The target is a CID domain-containing protein from Mesangiospermae.

Target sequence: MSTGFSAEIFVQKLAKLNIAQQSIETLSHWCIFHHRCCQEVVDIWNKDFHSAPQERKISLLYLANDIMQNSKKDGMRYIHEFLKVIAAALDDLFTNGDDFGRNVVKRLVRETYSCFYYLIL

Starting minibinder sequence: DEEEEEEEEEDEEAERRFLREFLAYISILRLLKLKKKIKAESGEDEGAREEREALIEEIFRLARRFMRRIEEFFEIFEEIEERRRERERERE

The predicted pose of the binder on its target:
Amino acid sequence: MSTGFSAEIFVQKLAKLNIAQQSIETLSHWCIFHHRCCQEVVDIWNKDFHSAPQERKISLLYLANDIMQNSKKDGMRYIHEFLKVIAAALDDLFTNGDDFGRNVVKRLVRETYSCFYYLIL
Amino acid sequence: DEEEEEEEEEDEEAERRFLREFLAYISILRLLKLKKKIKAESGEDEGAREEREALIEEIFRLARRFMRRIEEFFEIFEEIEERRRERERERE
């Protein structure tokens, strides 16, 4: 039985990502299914983020948030990995984005704060 | 007008301060995670362990201080958003 994870497959799926809720949720589910590869998933996400225009950065941040929110029942792997990169990504969009991008950051900060709250324990 | 612009600039500055506080909190969490990992892998003597545990405790206290500050900002954030909605309604 095939495992199905490949960095090349993930890059192809990321290329098709858009802001639609179904697009975000579908790729998020795929990433969570492959949680054993979480480090590689987040590394590829981060490289894509820093080369992306604003609209794509927004889609990537919604993806990261969806993964973090929905992966908690399977453990903290994705939360620990996104902890490494999410602050820089949010700072980038807030600093360099327009009003729409800054509003996205403000909304996502509240949601990401709730995910990281448990790390204090 | 000039009063509205001043109010908006103050609100933007408050939002930037909030983001900086949040980014600092994330950095502290990364430091705490790293120190916990080192504890799990170390076979150190009692003196070194005591020192490391005291440091972890200090980092934890700092994280809680930032948490309190961030939570206060969520209330301020609600006020800022209400002012923006009111200014928008006045323009319509």

Every structure and binding outcome here comes from computational prediction, and none has been measured.

So if I introduce F77M into the starting binder, does binding go down?

Prediction: No, it goes up. Phe77, on the binder's second helix, rests against the target's Lys106, whereas Met77 makes no lasting contact with the target. The contacts don't explain why giving one up should help. F77M is carried forward into the parent sequence, the best design so far and the base for the next change.

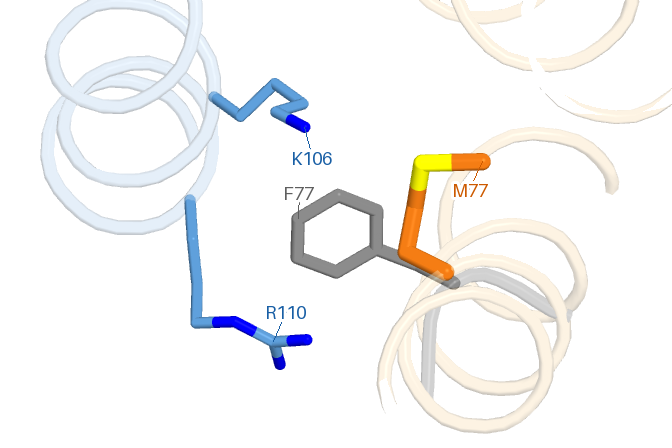
F77M beside target Lys106 and Arg110, with the old side chain in gray, the new one in orange and the target's residues in blue. Throughout, dashed lines are the polar contacts of just the one model drawn; the text follows the consensus of the predictions, so the two can differ.

How does R30H rate: does it help, hurt or make no difference?

Prediction: It hurts. Arg30, on the binder's first helix, lies against the target's Leu83 and Lys84, and histidine touches the same residues. Arginine's long, flexible chain may fit this surface better than a short ring, though the contacts alone don't show it. The parent sequence keeps Arg30.

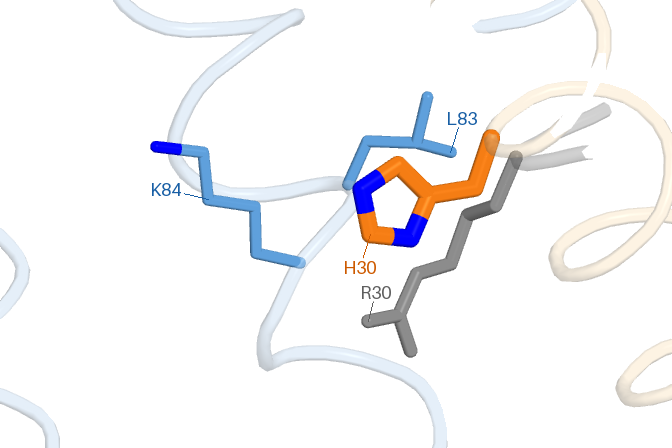
R30H next to the target's Leu83 and Lys84.

Does F74E damage binding to the target?

Prediction: It does, and binding suffers badly. Phe74, on the binder's second helix, sits against the target's Arg110 and Tyr113. With glutamate there, the binder can no longer be placed reliably on the target. An acid near an arginine looks attractive on paper, but it apparently cannot replace a broad aromatic face. Phe74 stays.

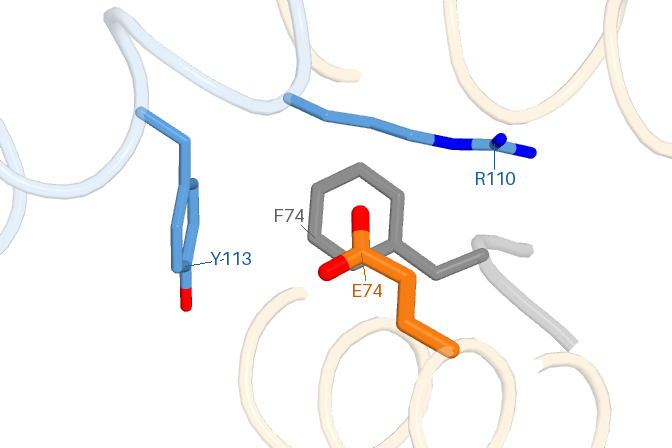
F74E with target residues Arg110 and Tyr113.

Would R30E be considered an affinity-maturing change?

Prediction: No, it sharply erodes the expected affinity. The binder's Arg30 leans on target Leu83 and Lys84, while the glutamate version yields no trustworthy bound structure. Glutamate, like histidine, is shorter than arginine and lacks its dependable positive charge, so either reach or charge could matter. The change is dropped.

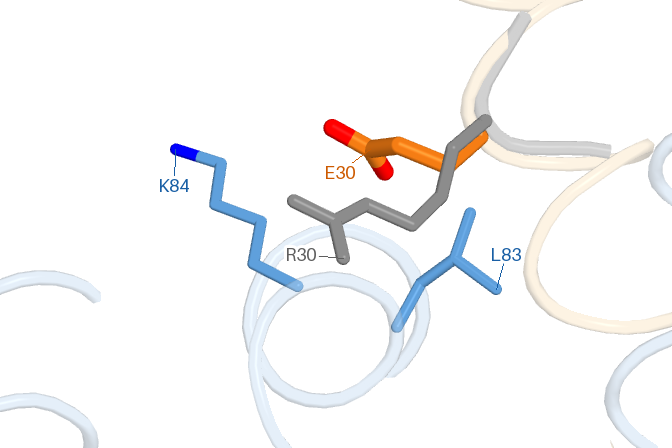
R30E alongside Leu83 and Lys84 of the target.

What's L19W likely to do to binding?

Prediction: Likely diminish it. Leu19, on the binder's first helix, touches the target's Phe94. Tryptophan keeps that contact, spreads onto target Leu90, Asp91, Val105 and Val109, and forms a hydrogen bond with Asp91. Farther along the helix, however, binder Ile26 loses touch with target Leu83. The bulky ring may nudge the helix out of place, so that extra local contacts come with a poorer overall fit. Leu19 is retained.

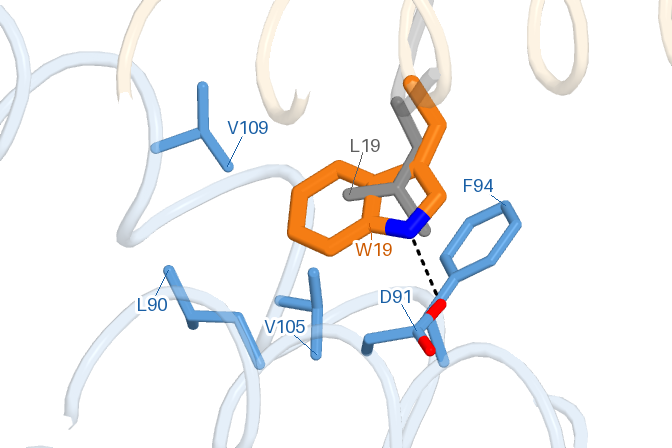
L19W among target Leu90, Asp91, Phe94, Val105 and Val109.

Is F22W likely to make the binder stickier toward the target?

Prediction: No, likely much less sticky. Phe22, on the binder's first helix, nestles against the target's Val109 and Tyr113. Tryptophan leaves the binding arrangement uncertain, so its contacts can't be read. It is still aromatic, but its fused rings are probably too wide for this spot. The parent sequence is unchanged.

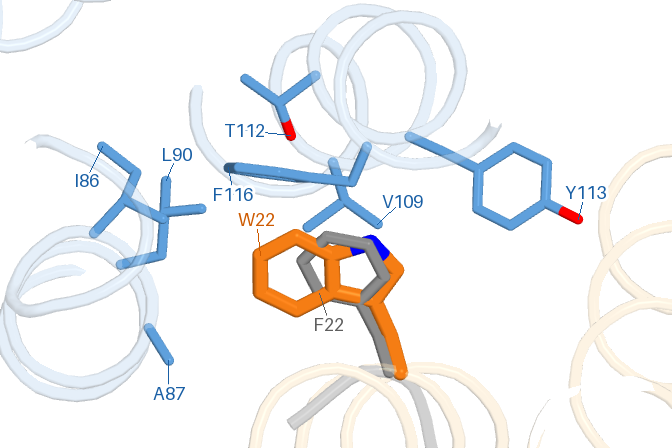
F22W amid the target's Ile86, Ala87, Leu90, Val109, Thr112, Tyr113 and Phe116.

If I introduce K33H, does binding go down?

Prediction: No, it goes up. Lys33, on the binder's first helix, both touches and hydrogen-bonds to the target's His80. Histidine keeps the contact without the hydrogen bond. Elsewhere, binder Phe22 picks up target Thr112, and binder Ile26 lets go of target Leu83. A compact, mostly neutral ring may suit His80 better than a charged chain, or the gain may come from a small resettling of the helix. K33H joins F77M in the parent sequence.

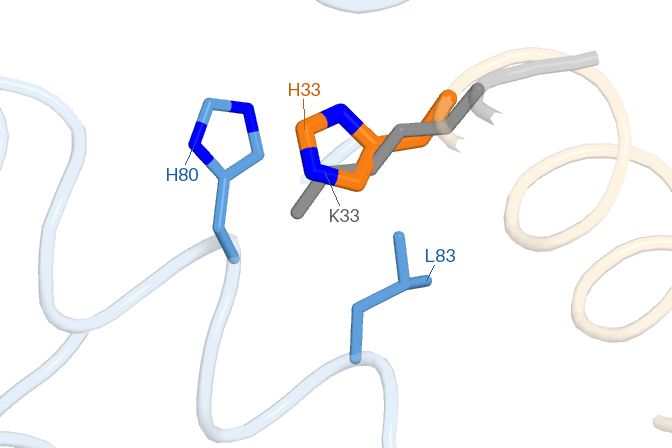
K33H near target His80 and Leu83.

How would you rate F74L: helpful, harmful or neutral?

Prediction: Very harmful. Leucine still meets the target's Arg110 and Tyr113, as the binder's Phe74 does, but its surroundings shift. The salt bridge to target Arg110 passes from binder Glu78 to Glu81, and binder Phe22 loses target Thr112. The binder's Ile26 regains target Leu83, and its Met67 backbone gains a hydrogen bond to target Tyr113. Together with F74E, this suggests that the position needs a flat aromatic ring, and that being hydrophobic is not enough. Phe74 remains.

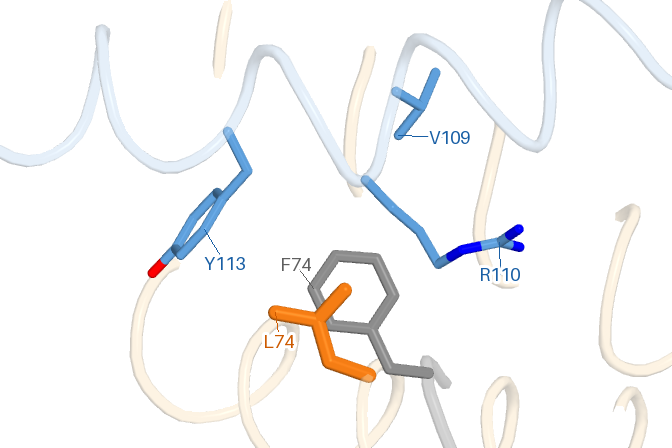
F74L with the target's Val109, Arg110 and Tyr113.

Does E71R damage binding to the target?

Prediction: It does, and severely. Glu71, on the binder's second helix, lies against the target's Tyr113 and hydrogen-bonds to it. Arginine only grazes target Tyr113 and Tyr117. The binder's Tyr25 and Ile26 gain contacts with target Ile120 and Leu83, respectively, and its Met67 backbone bonds to Tyr113, while its Phe22 loses target Thr112. Glutamate's particular length and negative charge plausibly suit this site in a way that a longer, positive side chain cannot. The change is not kept.

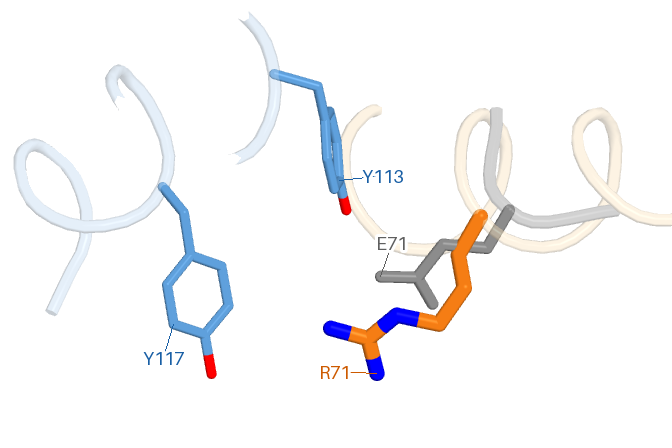
E71R beside target Tyr113 and Tyr117.

Would Y25A count as an affinity-maturing change?

Prediction: No, computed affinity falls steeply. Tyr25, on the binder's first helix, presses against the target's Tyr113. Once it is trimmed to alanine, no dependable complex emerges. A methyl group covers little of the space that a tyrosine ring fills, so the likely cause is a gap beside Tyr113. Tyr25 stays in the parent sequence.

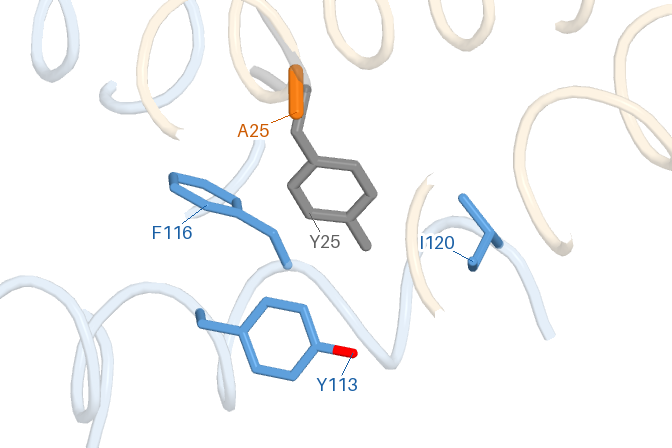
Y25A with Tyr113, Phe116 and Ile120 of the target.

What is E71T likely to do to binding?

Prediction: Likely diminish it a great deal. Threonine keeps a hydrogen bond to the target's Tyr113 but loses the snug side-chain contact that binder Glu71 makes there. The binder's Met67 backbone also bonds to Tyr113 and its Met77 reaches target Lys106, while its Phe22 parts from target Thr112. A hydrogen bond alone seems insufficient, and both replacements point to glutamate's shape or charge. Glu71 is kept.

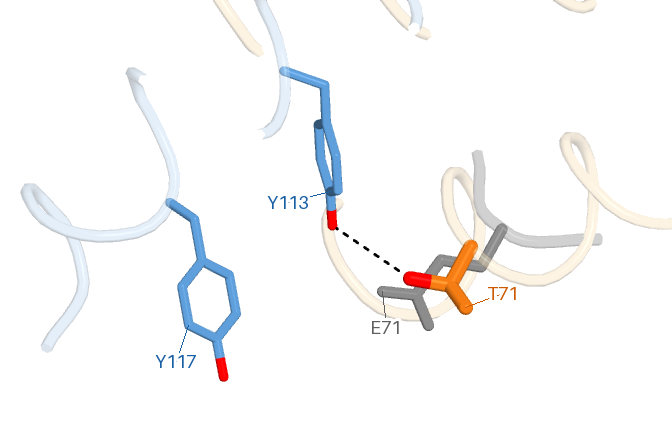
E71T next to the target's Tyr113 and Tyr117.

Is F22E likely to make the binder stickier?

Prediction: No, likely far less sticky. In the parent sequence, Phe22 contacts the target's Val109, Thr112 and Tyr113. The glutamate variant finds no convincing position on the target. Burying a charge in this largely nonpolar patch would mean stripping away its water with little in return, which may explain the loss. The change is discarded.

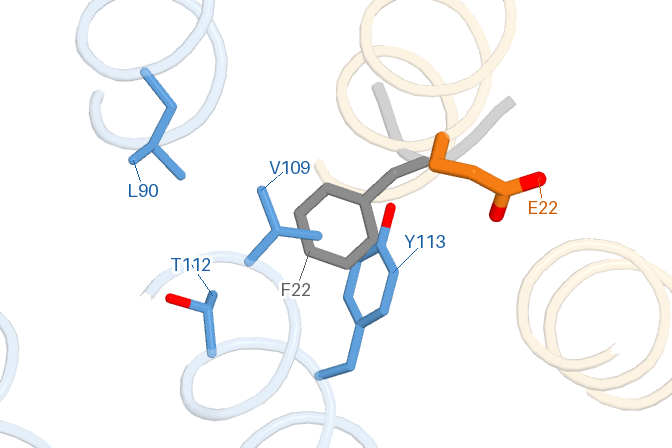
F22E among target Leu90, Val109, Thr112 and Tyr113.

And if I introduce F22A, does binding go down?

Prediction: Yes, it drops sharply. Alanine removes the ring that binder Phe22 sets against target Val109, Thr112 and Tyr113, and the modelled complex becomes unreliable. Since alanine brings neither charge nor bulk, the simplest inference is that this space needs filling. The parent sequence stays as it is.

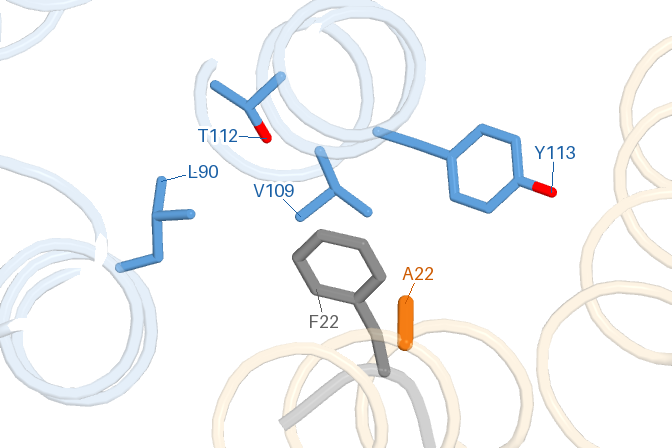
F22A with the target's Leu90, Val109, Thr112 and Tyr113.

Does L29F help, hurt or leave binding alone?

Prediction: It hurts a lot. Leu29, on the binder's first helix, fits among the target's Leu83, Phe116 and Ile120. With phenylalanine, it is unclear how the binder would dock at all. Both side chains are hydrophobic, so shape is the likelier problem: a rigid ring may not fit where branched leucine does. Leu29 is retained.

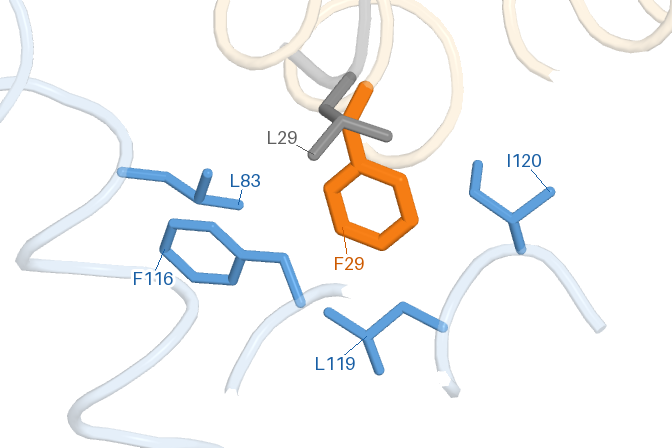
L29F amid target Leu83, Phe116, Leu119 and Ile120.

Is I70T damaging to binding?

Prediction: It is, and binding suffers. Ile70, on the binder's second helix, touches the target's Tyr113, as does threonine. The binder's Phe74 gains target Val109 and its Met77 gains target Lys106, but its Leu29 slips off target Ile120. The smaller, more polar side chain may support the interface less well and let the helices shift. Ile70 stays.

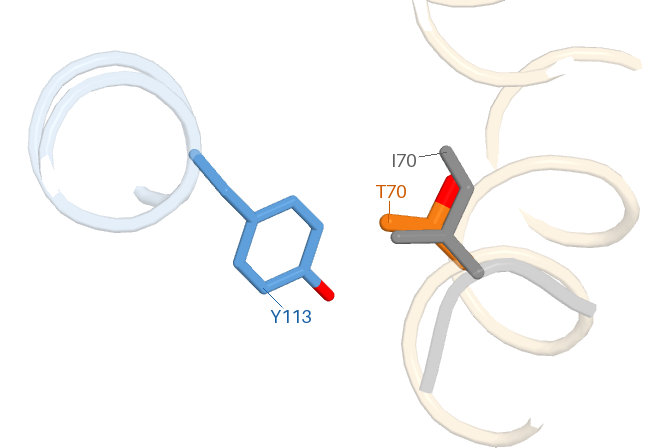
I70T beside the target's Tyr113.

Would L29Y qualify as an affinity-maturing change?

Prediction: No, modelled affinity is greatly eroded. Binder Leu29 meets target Leu83, Phe116 and Ile120, whereas tyrosine gives no credible bound arrangement. Phenylalanine fares similarly without a hydroxyl, so the aromatic ring they share is the probable culprit. The parent sequence keeps Leu29.

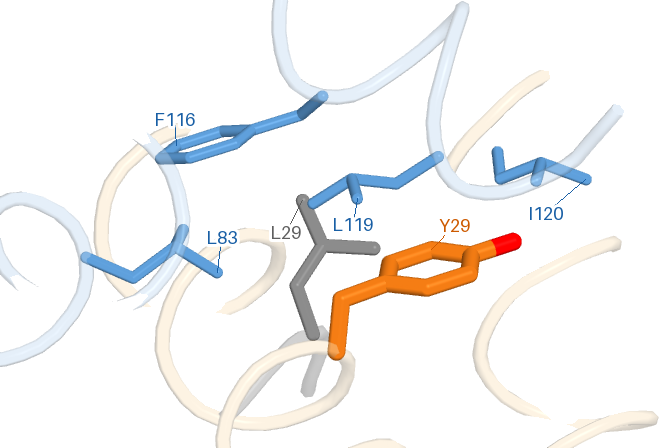
L29Y with Leu83, Phe116, Leu119 and Ile120 of the target.

What's I70L likely to do to binding?

Prediction: Likely weaken it. Leucine preserves binder Ile70's contact with target Tyr113, yet other contacts move. Binder Phe22 trades target Thr112 for Leu90, and binder Ile26 regains target Leu83. Binder Leu29 loses target Ile120, and the salt bridge between binder Glu78 and target Arg110 breaks. Both changes at position 70 cost Leu29 the same contact, which suggests that isoleucine's exact shape helps seat the binder. I70L is set aside.

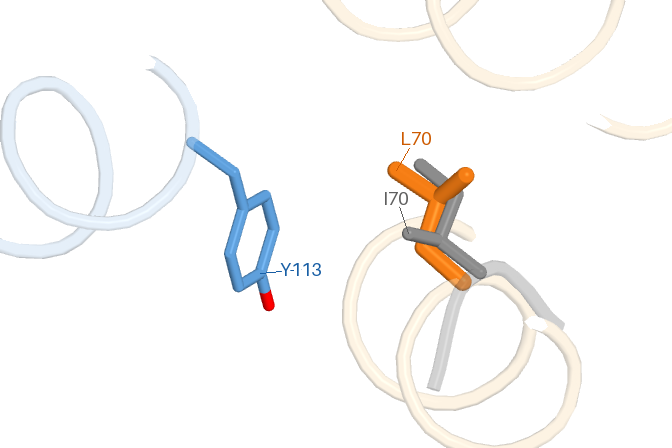
I70L next to target Tyr113.

Is F22Y likely to make the binder stickier toward the target?

Prediction: Yes, likely stickier. The binder's Phe22 touches target Val109, Thr112 and Tyr113. Tyrosine keeps a ring against Val109 and Tyr113, reaches target Leu90, and forms hydrogen bonds with Thr112 and the backbone of Tyr113. Binder His33 also gains a hydrogen bond to target His80. Unlike tryptophan, glutamate or alanine, tyrosine appears to preserve phenylalanine's fit while bringing a hydroxyl within reach of polar partners. F22Y enters the parent sequence.

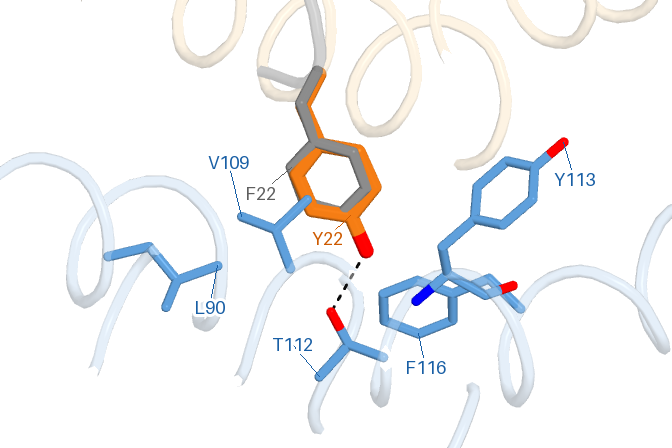
F22Y among the target's Leu90, Val109, Thr112, Tyr113 and Phe116.

The best design overall combines F22Y, K33H and F77M. It is predicted to bind far better than the starting minibinder, and its interface is modelled with confidence.

Final sequence: DEEEEEEEEEDEEAERRFLREYLAYISILRLLHLKKKIKAESGEDEGAREEREALIEEIFRLARRFMRRIEEFFEIMEEIEERRRERERERE

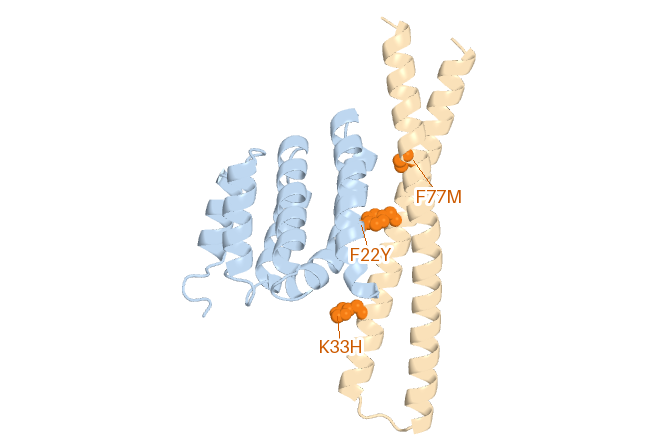
The whole final complex, with the target in pale blue, the binder in pale orange and the side chains that differ from the start as orange spheres.

So what does this target want from a binder? The predictions favor a pair of helices covering a largely hydrophobic surface, with the target's Tyr113 as the hub. The binder surrounds that residue with Tyr22, Tyr25, Met67, Ile70, Glu71 and Phe74. Position 22 does best with a single aromatic ring, ideally tyrosine with its added hydrogen bonds. Among the residues tried, the predictions also prefer aromatic rings at 25 and 74, isoleucine at 70 and glutamate at 71.

Along the rest of the binder's first helix, they favor leucine at 19 against target Phe94, and leucine at 29 among target Leu83, Phe116 and Ile120. Arginine is preferred at 30, beside target Leu83 and Lys84, and histidine at 33, facing target His80. On the second helix, methionine beats phenylalanine at 77 for reasons the contacts leave open. The binder's Glu15 and Glu81 form salt bridges with target Lys106, and its Glu78 pairs with target Arg110, although no trial tests these directly.

The changes to avoid, by these predictions, are oversized rings at binder positions 19, 22 and 29, alanine at 22 or 25, glutamate at 22, 30 or 74, and arginine or threonine at 71. Even mild-looking swaps such as I70L and F74L lower the expected binding. The favored side chains match the shape of their site, and simply touching more of the target is no guarantee of a better predicted binder.